# Mutating a minibinder against a Spirochaetia anti-sigma factor antagonist

Target sequence: MQIEVRNLERASILNLKGRLDLEHVARLSESVMEALNRSQKYIVLNMIDVTDISSTGIGRILQLSRECESRGAALALSDPSAVVEYVLDLARLKDIFQIYASDQEALEKLQR

Starting binder: MKSLEEYFKIISDIIVDLMKKARRKGLVEIYDELAEITAEVLGYYANGDYYGYDSLEEMLDYAMEVVEEIKKSI

Co-folded model of the target and the binder:
């Protein structure tokens, strides 16, 4: 899995690419924590290029969402791929996450 | 008896409701425990990952027992 980071004034966009699984959750966690350490208020996980997501990946995103909230930030998902949408629906998690159709929509809704 | 698919859906709905409640109440450790249970149950259902249990039913039964204890405590 590759993570490309775009840092804006108050938000970080993390473009996730490939498989989000046990081998890669530590890298995701590090990237989110780095954004929090930069005092970002909004962290957007762009998932358009996520080709697979494991149960371990889902559990880590759930925990990272809570960590962001505890630090006064918000975590959102954008552009979920068909694979990600399937897993979120299967596990009944669509109501737990803030999910948007695009990075721009996420930034507009989170900054309100 | 309910099918394994039905059992998975029931426990998933209970877990989601408890996660929302724990988040509203600021119960960090309970939320994180529920997130771990979500990963175990989903891994079991989607990939057949038993995480050291002898059977699918045993894993779900244990997960439900833990979830019910959490439900009583919050």
């Amino acid at each position: 899995m590759q993570i490309e980071v775009r840092n804006l004034e108050r938000a970080s966009i993390l473009n996730l690419k490939g498989r989000l699984d046990l081998e890669h959750v530590a890298r995701l966690s590090e990237s989110v924590m780095e954004a929090l350490n930069r005092s970002q208020k909004y962290i957007v996980l762009n998932m358009i290029d996520v080709t697979d997501i494991s149960s371990t990946g889902i559990g880590r995103i759930l925990q990272l969402s809570r960590e962001c909230e505890s630090r006064g930030a918000a975590l959102a998902l954008s552009d979920p791929s068909a694979v990600v949408e399937y897993v979120l629906d299967l596990a009944r998690l669509k109501d737990i996450f803030q999910i948007y159709a695009s990075d721009q929509e996420a930034l507009e809704k989170l900054q309100r | 008896m309910k099918s394994l698919e039905e059992y998975f859906k029931i426990i998933s709905d209970i877990i989601v409701d408890l996660m929302k409640k724990a988040r509203r109440k600021g119960l960090v450790e309970i939320y994180d425990e529920l997130a771990e249970i979500t990963a175990e149950v989903l891994g079991y259902y989607a990939n057949g990952d038993y995480y050291g249990y002898d059977s699918l039913e045993e894993m779900l039964d244990y997960a439900m027992e833990v979830v019910e204890e959490i439900k009583k405590s919050i």

All structures and binding effects here come from computational prediction, not laboratory measurement.

## Trial 1: K to I at position 20, V to N at 28, L to Y at 42, Y to N at 45

Do these binder mutations weaken the interaction with the target?

Prediction: Yes, the modelled interaction weakens, so the starting design remains the current lead. Binder I20 cannot keep lysine's salt bridge to target D95. Binder Y42 reaches further than leucine, hydrogen bonding to the backbone of target I53, but leaves target A91. Binder N28 and N45 still touch target R66 and L90, respectively.

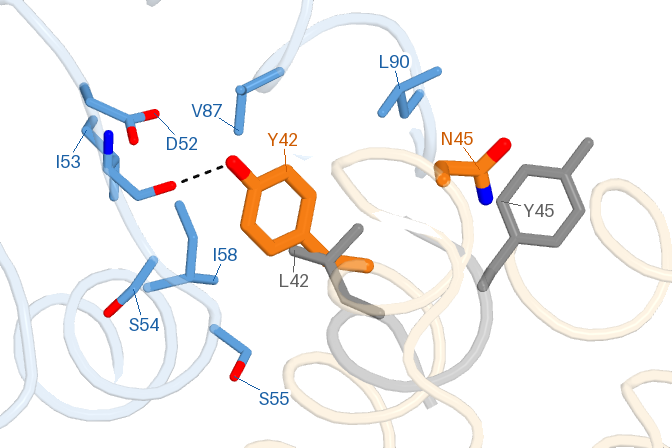
L to Y at position 42 and Y to N at 45 near target I53, S55 and L90, with old side chains gray, new ones orange and target residues blue. The close-ups each come from a single predicted structure, whose polar contacts are dashed; some don't hold up in repeat predictions, and the text doesn't count them.

## Trial 2: V to Y at position 28, G to D at 43

Does binding survive this pair intact?

Prediction: Yes, and it is expected to improve. Binder Y28 keeps valine's contact with target R66 and extends to target S70, while binder D43 rests against target S55, which glycine only grazed. Either added contact could explain the gain. Both mutations are carried forward.

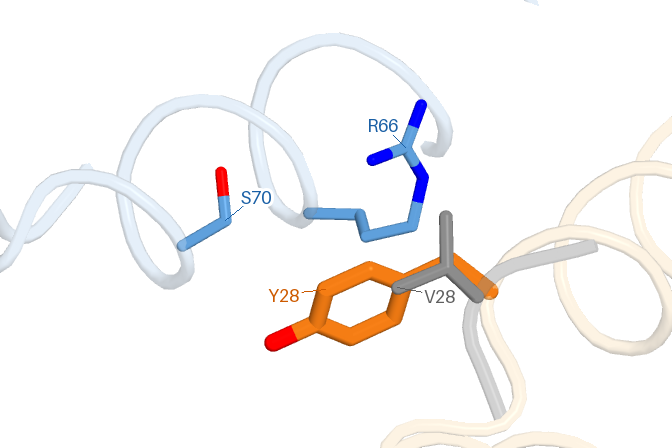
V to Y at position 28, with target R66 and S70.

## Trial 3: M to L at position 19, R to Q at 23, Y to F at 31, T to F at 38

Would you expect these mutations to help the binder engage?

Prediction: No, they should greatly hinder engagement. Binder L19 and F38 both lose contact with target L62, and binder F31 lacks the hydroxyl that bonded to its backbone. Neutral binder Q23 replaces a salt bridge to target E69 with a hydrogen bond. These costs cannot be separated.

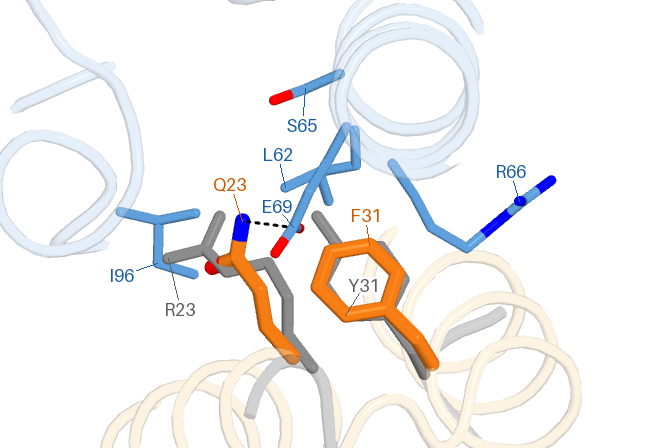
Y to F at position 31 and R to Q at 23, with target L62, R66 and E69.

## Trial 4: S to F at position 12, Y to A at 31, D to E at 32, D to Y at 43

Does this variant retain, exceed or fall short of the current lead's binding?

Prediction: It falls far short, with no reliable computed placement on the target. Alanine removes the binder ring that lay against target L62 and R66, while the new rings might crowd target R92 and S55.

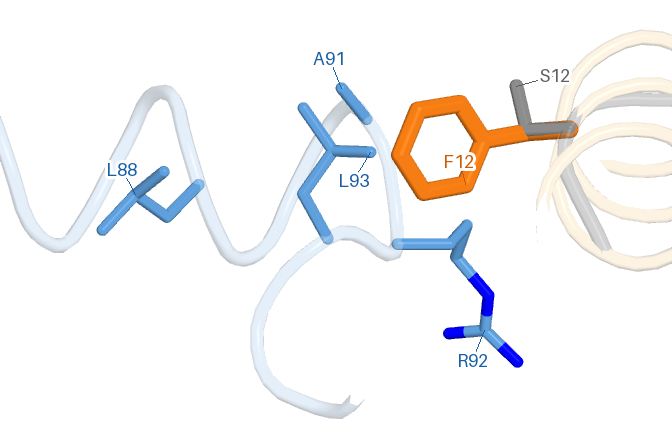
S to F at position 12, overlaid on the earlier design's pose near target A91, R92 and L93.

## Trial 5: Y to N at position 31, A to R at 39

Is this pair good or bad for binding?

Prediction: Very bad, and the modelled docking becomes uncertain. In the current lead, binder A39 sits against target S55, where arginine may not fit. Binder N31 probably also covers target L62 and R66 less well than tyrosine.

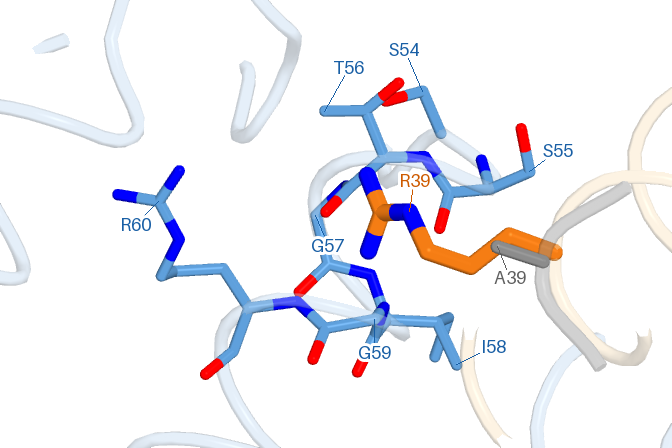
A to R at position 39, overlaid on the earlier design's pose near target S55, T56 and G59.

## Trial 6: F to W at position 8, D to T at 43

Does this variant show enhanced affinity over the current lead?

Prediction: No, predicted affinity drops sharply. Binder W8 trades phenylalanine's packing against target L90 and A91 for a hydrogen bond to the target L90 backbone. Binder T43 bonds to target S55, but binder T38 leaves target L62. The new polar bonds apparently cannot repay the lost packing.

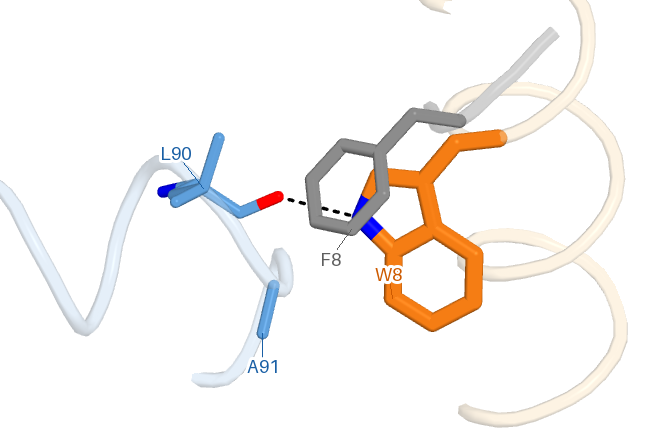
F to W at position 8, with target L90 and A91.

## Trial 7: D to T at position 32, A to S at 39

Does this pair weaken the interaction?

Prediction: Yes, the computed interaction is much weaker. Uncharged binder T32 forfeits the salt bridge to target R66, and binder Y28 slips off target S70. Binder S39 and D43 gain hydrogen bonds to target S55, seemingly too little compensation.

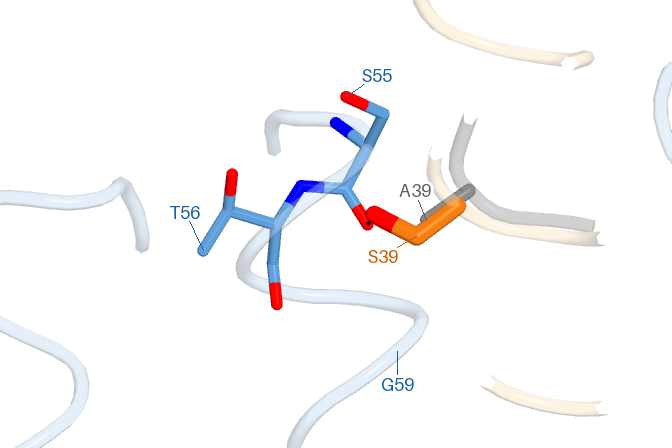
A to S at position 39, with target S55, T56 and G59.

## Trial 8: E to R at position 5, Y to F at 31, E to N at 36, A to F at 46

Does binding survive these mutations intact?

Prediction: Yes, and predicted binding improves greatly, so all four join the current lead. Binder F46 covers hydrophobic target V87 and L90, where alanine made no lasting contact. Binder N36 hydrogen bonds to target Q63, which glutamate only brushed, and binder K20 gains a salt bridge to target D95. These additions plausibly drive the gain. Binder F31 stays against target L62 and R66 without tyrosine's hydrogen bond, and binder R5 has no stable target partner.

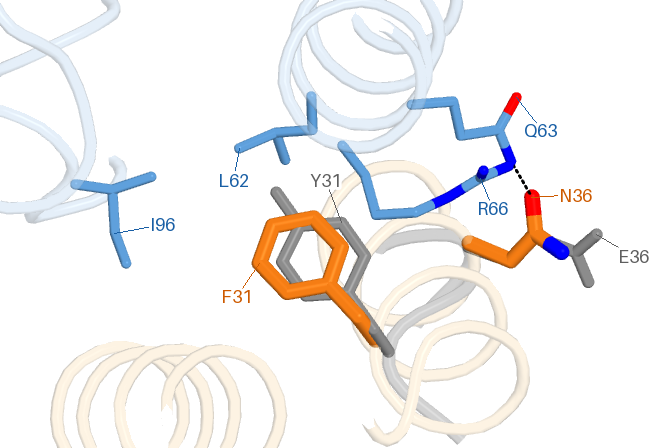
Y to F at position 31 and E to N at 36, with target L62, Q63 and R66.

## Trial 9: S to R at position 12, N to T at 36, T to Q at 38, L to Y at 42

Would you expect this set to help engagement?

Prediction: No, it should hinder it severely. Binder T36 loses the bond to target Q63, and binder Q38 only skims target L62. Binder Y42 abandons target S55, I58 and A91 for target V87, possibly displacing binder F46 there. Binder R12 does add a hydrogen bond to the target L90 backbone.

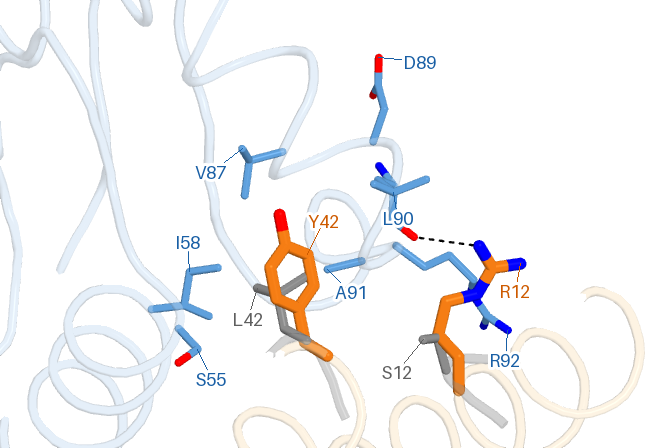
L to Y at position 42 and S to R at 12, with target I58, V87, L90 and R92.

## Trial 10: D to E at position 13, D to E at 32, N to Y at 36, F to T at 46

Does this variant match, exceed or fall short of the current lead?

Prediction: Its modelled binding falls far short. Binder E13 and E32 preserve the salt bridges to target R92 and R66. Likelier causes are binder Y36, which loses the bond to target Q63, and binder T46, which gives up the ring's packing against target V87 and L90.

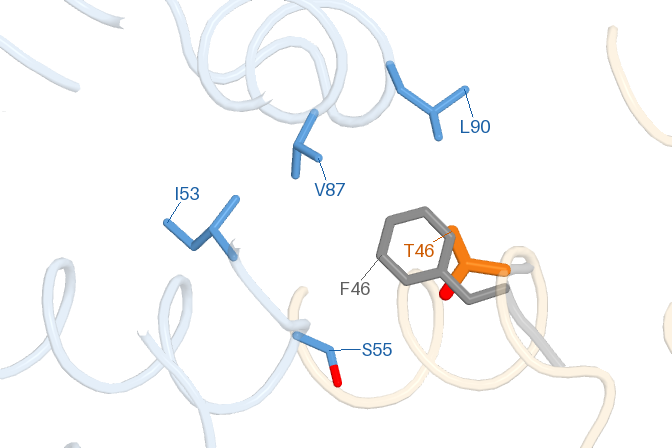
F to T at position 46, with target V87 and L90.

## Trial 11: K to R at position 9, Y to A at 28, A to L at 35, A to G at 39

Are these mutations good or bad for binding?

Prediction: Very bad, with no dependable predicted complex, so explanations are tentative. Binder A28 and G39 remove side-chain atoms that met target R66, S70 and S55, while binder L35 may crowd target L62. Binder R9 retains a positive charge that sat near like-charged target R92.

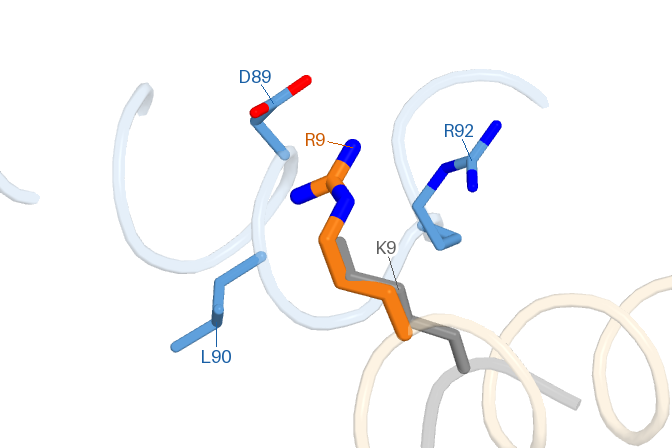
K to R at position 9, with target D89, L90 and R92.

## Trial 12: L to P at position 4, S to V at 12, V to S at 16, Y to P at 45

Is affinity enhanced over the current lead?

Prediction: No, computed affinity is diminished. Binder S16 bonds to the target R92 backbone but loses valine's hydrophobic contact with target I96. Binder V12 keeps only target A91, and binder F46 leaves target L90, though binder P45 still touches it. Both prolines fall in helices, which they may distort.

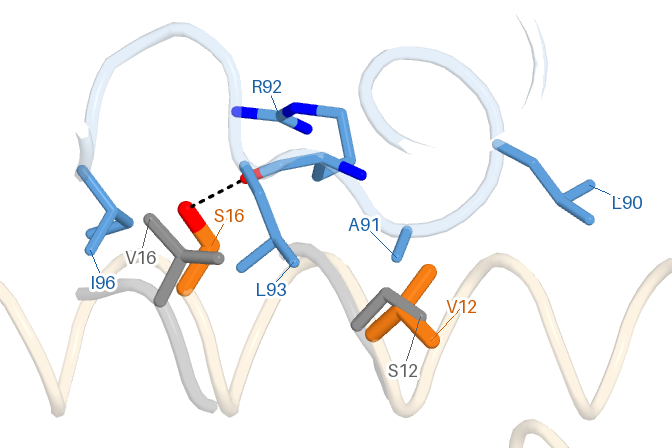
V to S at position 16 and S to V at 12, with target A91, R92 and I96.

## Trial 13: F to Y at position 31, A to Y at 39

Do these tyrosines weaken the interaction?

Prediction: Yes, the predicted loss is large. Binder Y31 regains its bond to the target L62 backbone but stops packing against that residue. Binder Y39 spreads across target S55 and T56, while the bond to target Q63 and the bridge to target D95 disappear. Since earlier leads accommodate binder Y31, bulk at 39 is the likelier problem.

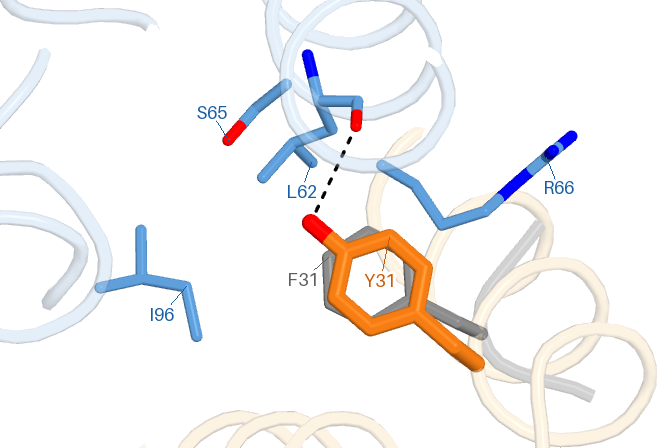
F to Y at position 31, with target L62 and R66.

## Trial 14: R to K at position 23, A to V at 39

Does binding survive these two mutations intact?

Prediction: No, modelled binding weakens. Binder K23 keeps the salt bridge to target E69 but loses arginine's hydrogen bond to the target I96 backbone. Binder V39 still meets target S55, though its branching may nudge the helix, since binder N36 loses its bond to target Q63.

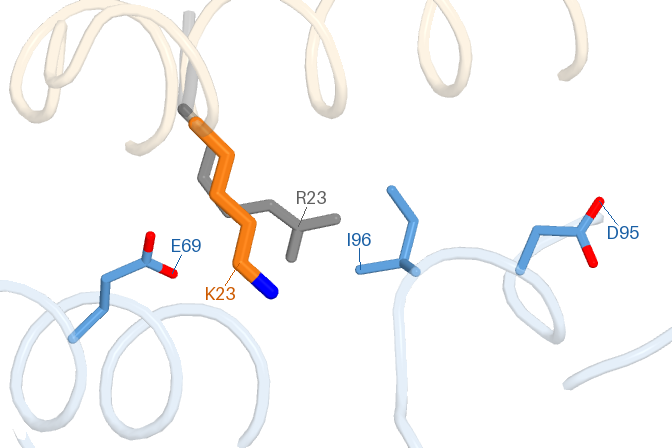
R to K at position 23, with target E69, D95 and I96.

## Trial 15: V to Q at position 16, T to R at 38

Would you expect this pair to help the binder engage?

Prediction: No, engagement should suffer greatly, and no trustworthy bound arrangement emerges. In the current lead, binder V16 touches target R92 and I96, and binder T38 touches target L62. Long polar replacements probably suit this largely hydrophobic surface poorly.

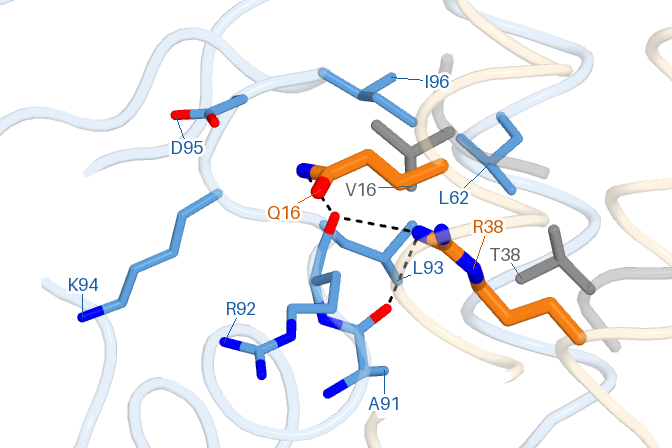
V to Q at position 16 and T to R at 38, with target L62, R92 and I96.

## Trial 16: R to Q at position 23, Y to F at 45

Does this variant retain, exceed or fall short of the current lead's binding?

Prediction: It is expected to fall far short. Binder Q23 loses both the salt bridge to target E69 and the bond to the target I96 backbone. Binder F45 meets target L90 as tyrosine did, which points to position 23 without proving it.

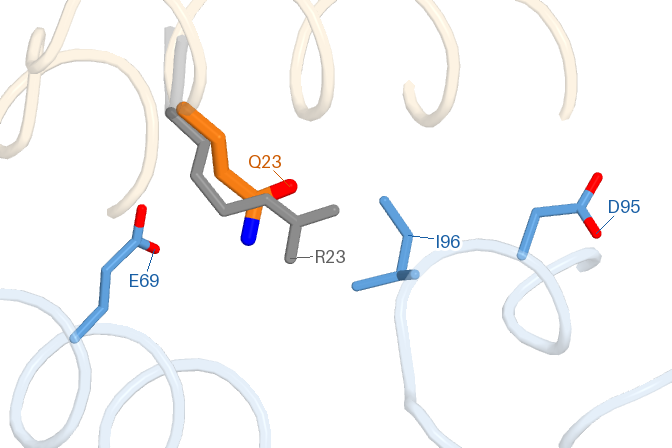
R to Q at position 23, with target E69, D95 and I96.

## Trial 17: S to V at position 12, A to S at 63

Is this pair good or bad for binding?

Prediction: Good; computed binding improves, and both mutations are kept. Binder V12 offers target A91 a nonpolar neighbor and drops serine's contact with target R92. That arginine gains a salt bridge from binder D17, though it also nears positive binder K20. Binder S63 makes no lasting target contact, so contacts cannot explain any contribution from it.

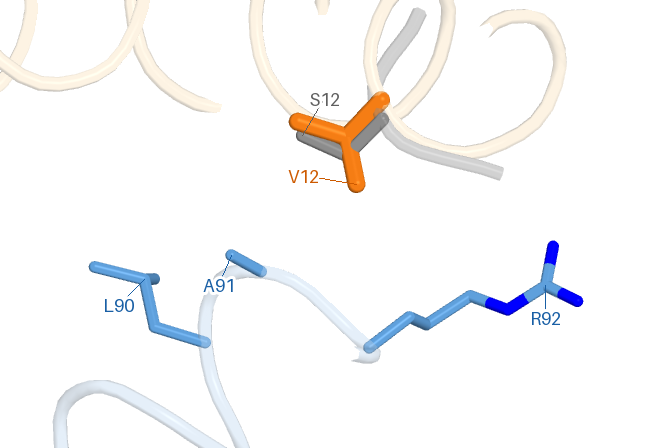
S to V at position 12, with target L90, A91 and R92.

## The resulting design

The trial 17 variant is the best overall, predicted to bind far better than the start, with a confidently modelled interface. Its new binder residues are R5, V12, Y28, F31, N36, D43, F46 and S63.

Final sequence: MKSLREYFKIIVDIIVDLMKKARRKGLYEIFDELANITAEVLDYYFNGDYYGYDSLEEMLDYSMEVVEEIKKSI

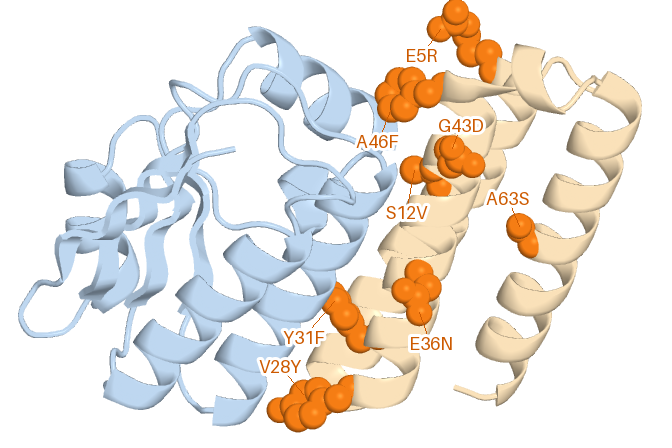
The whole final complex, with the target pale blue, the binder pale orange and side chains that differ from the start as orange spheres.

## What this target wants from a binder

Every trial combines mutations, so individual preferences are inferences. The predictions favor hydrophobic coverage of target I58, V87, L90 and A91 by binder F8, V12, L42, Y45 and F46, and of target L62 and I96 by binder V16, M19, F31 and compact A35 and T38.

Around that core, they favor complementary charges: binder D13 and D17 for target R92, binder D32 for target R66, binder K20 for target D95 and binder R23 for target E69. Binder N36 adds a hydrogen bond to target Q63, and binder Y28 spans target R66 and S70.

The predictions disfavor variants that replace binder A39 or R23, remove the rings at binder positions 31 or 46, make 16 polar, enlarge 38, place tyrosine at 42 or put proline in a helix. Above all, they argue against giving up packing or a salt bridge merely to gain a hydrogen bond.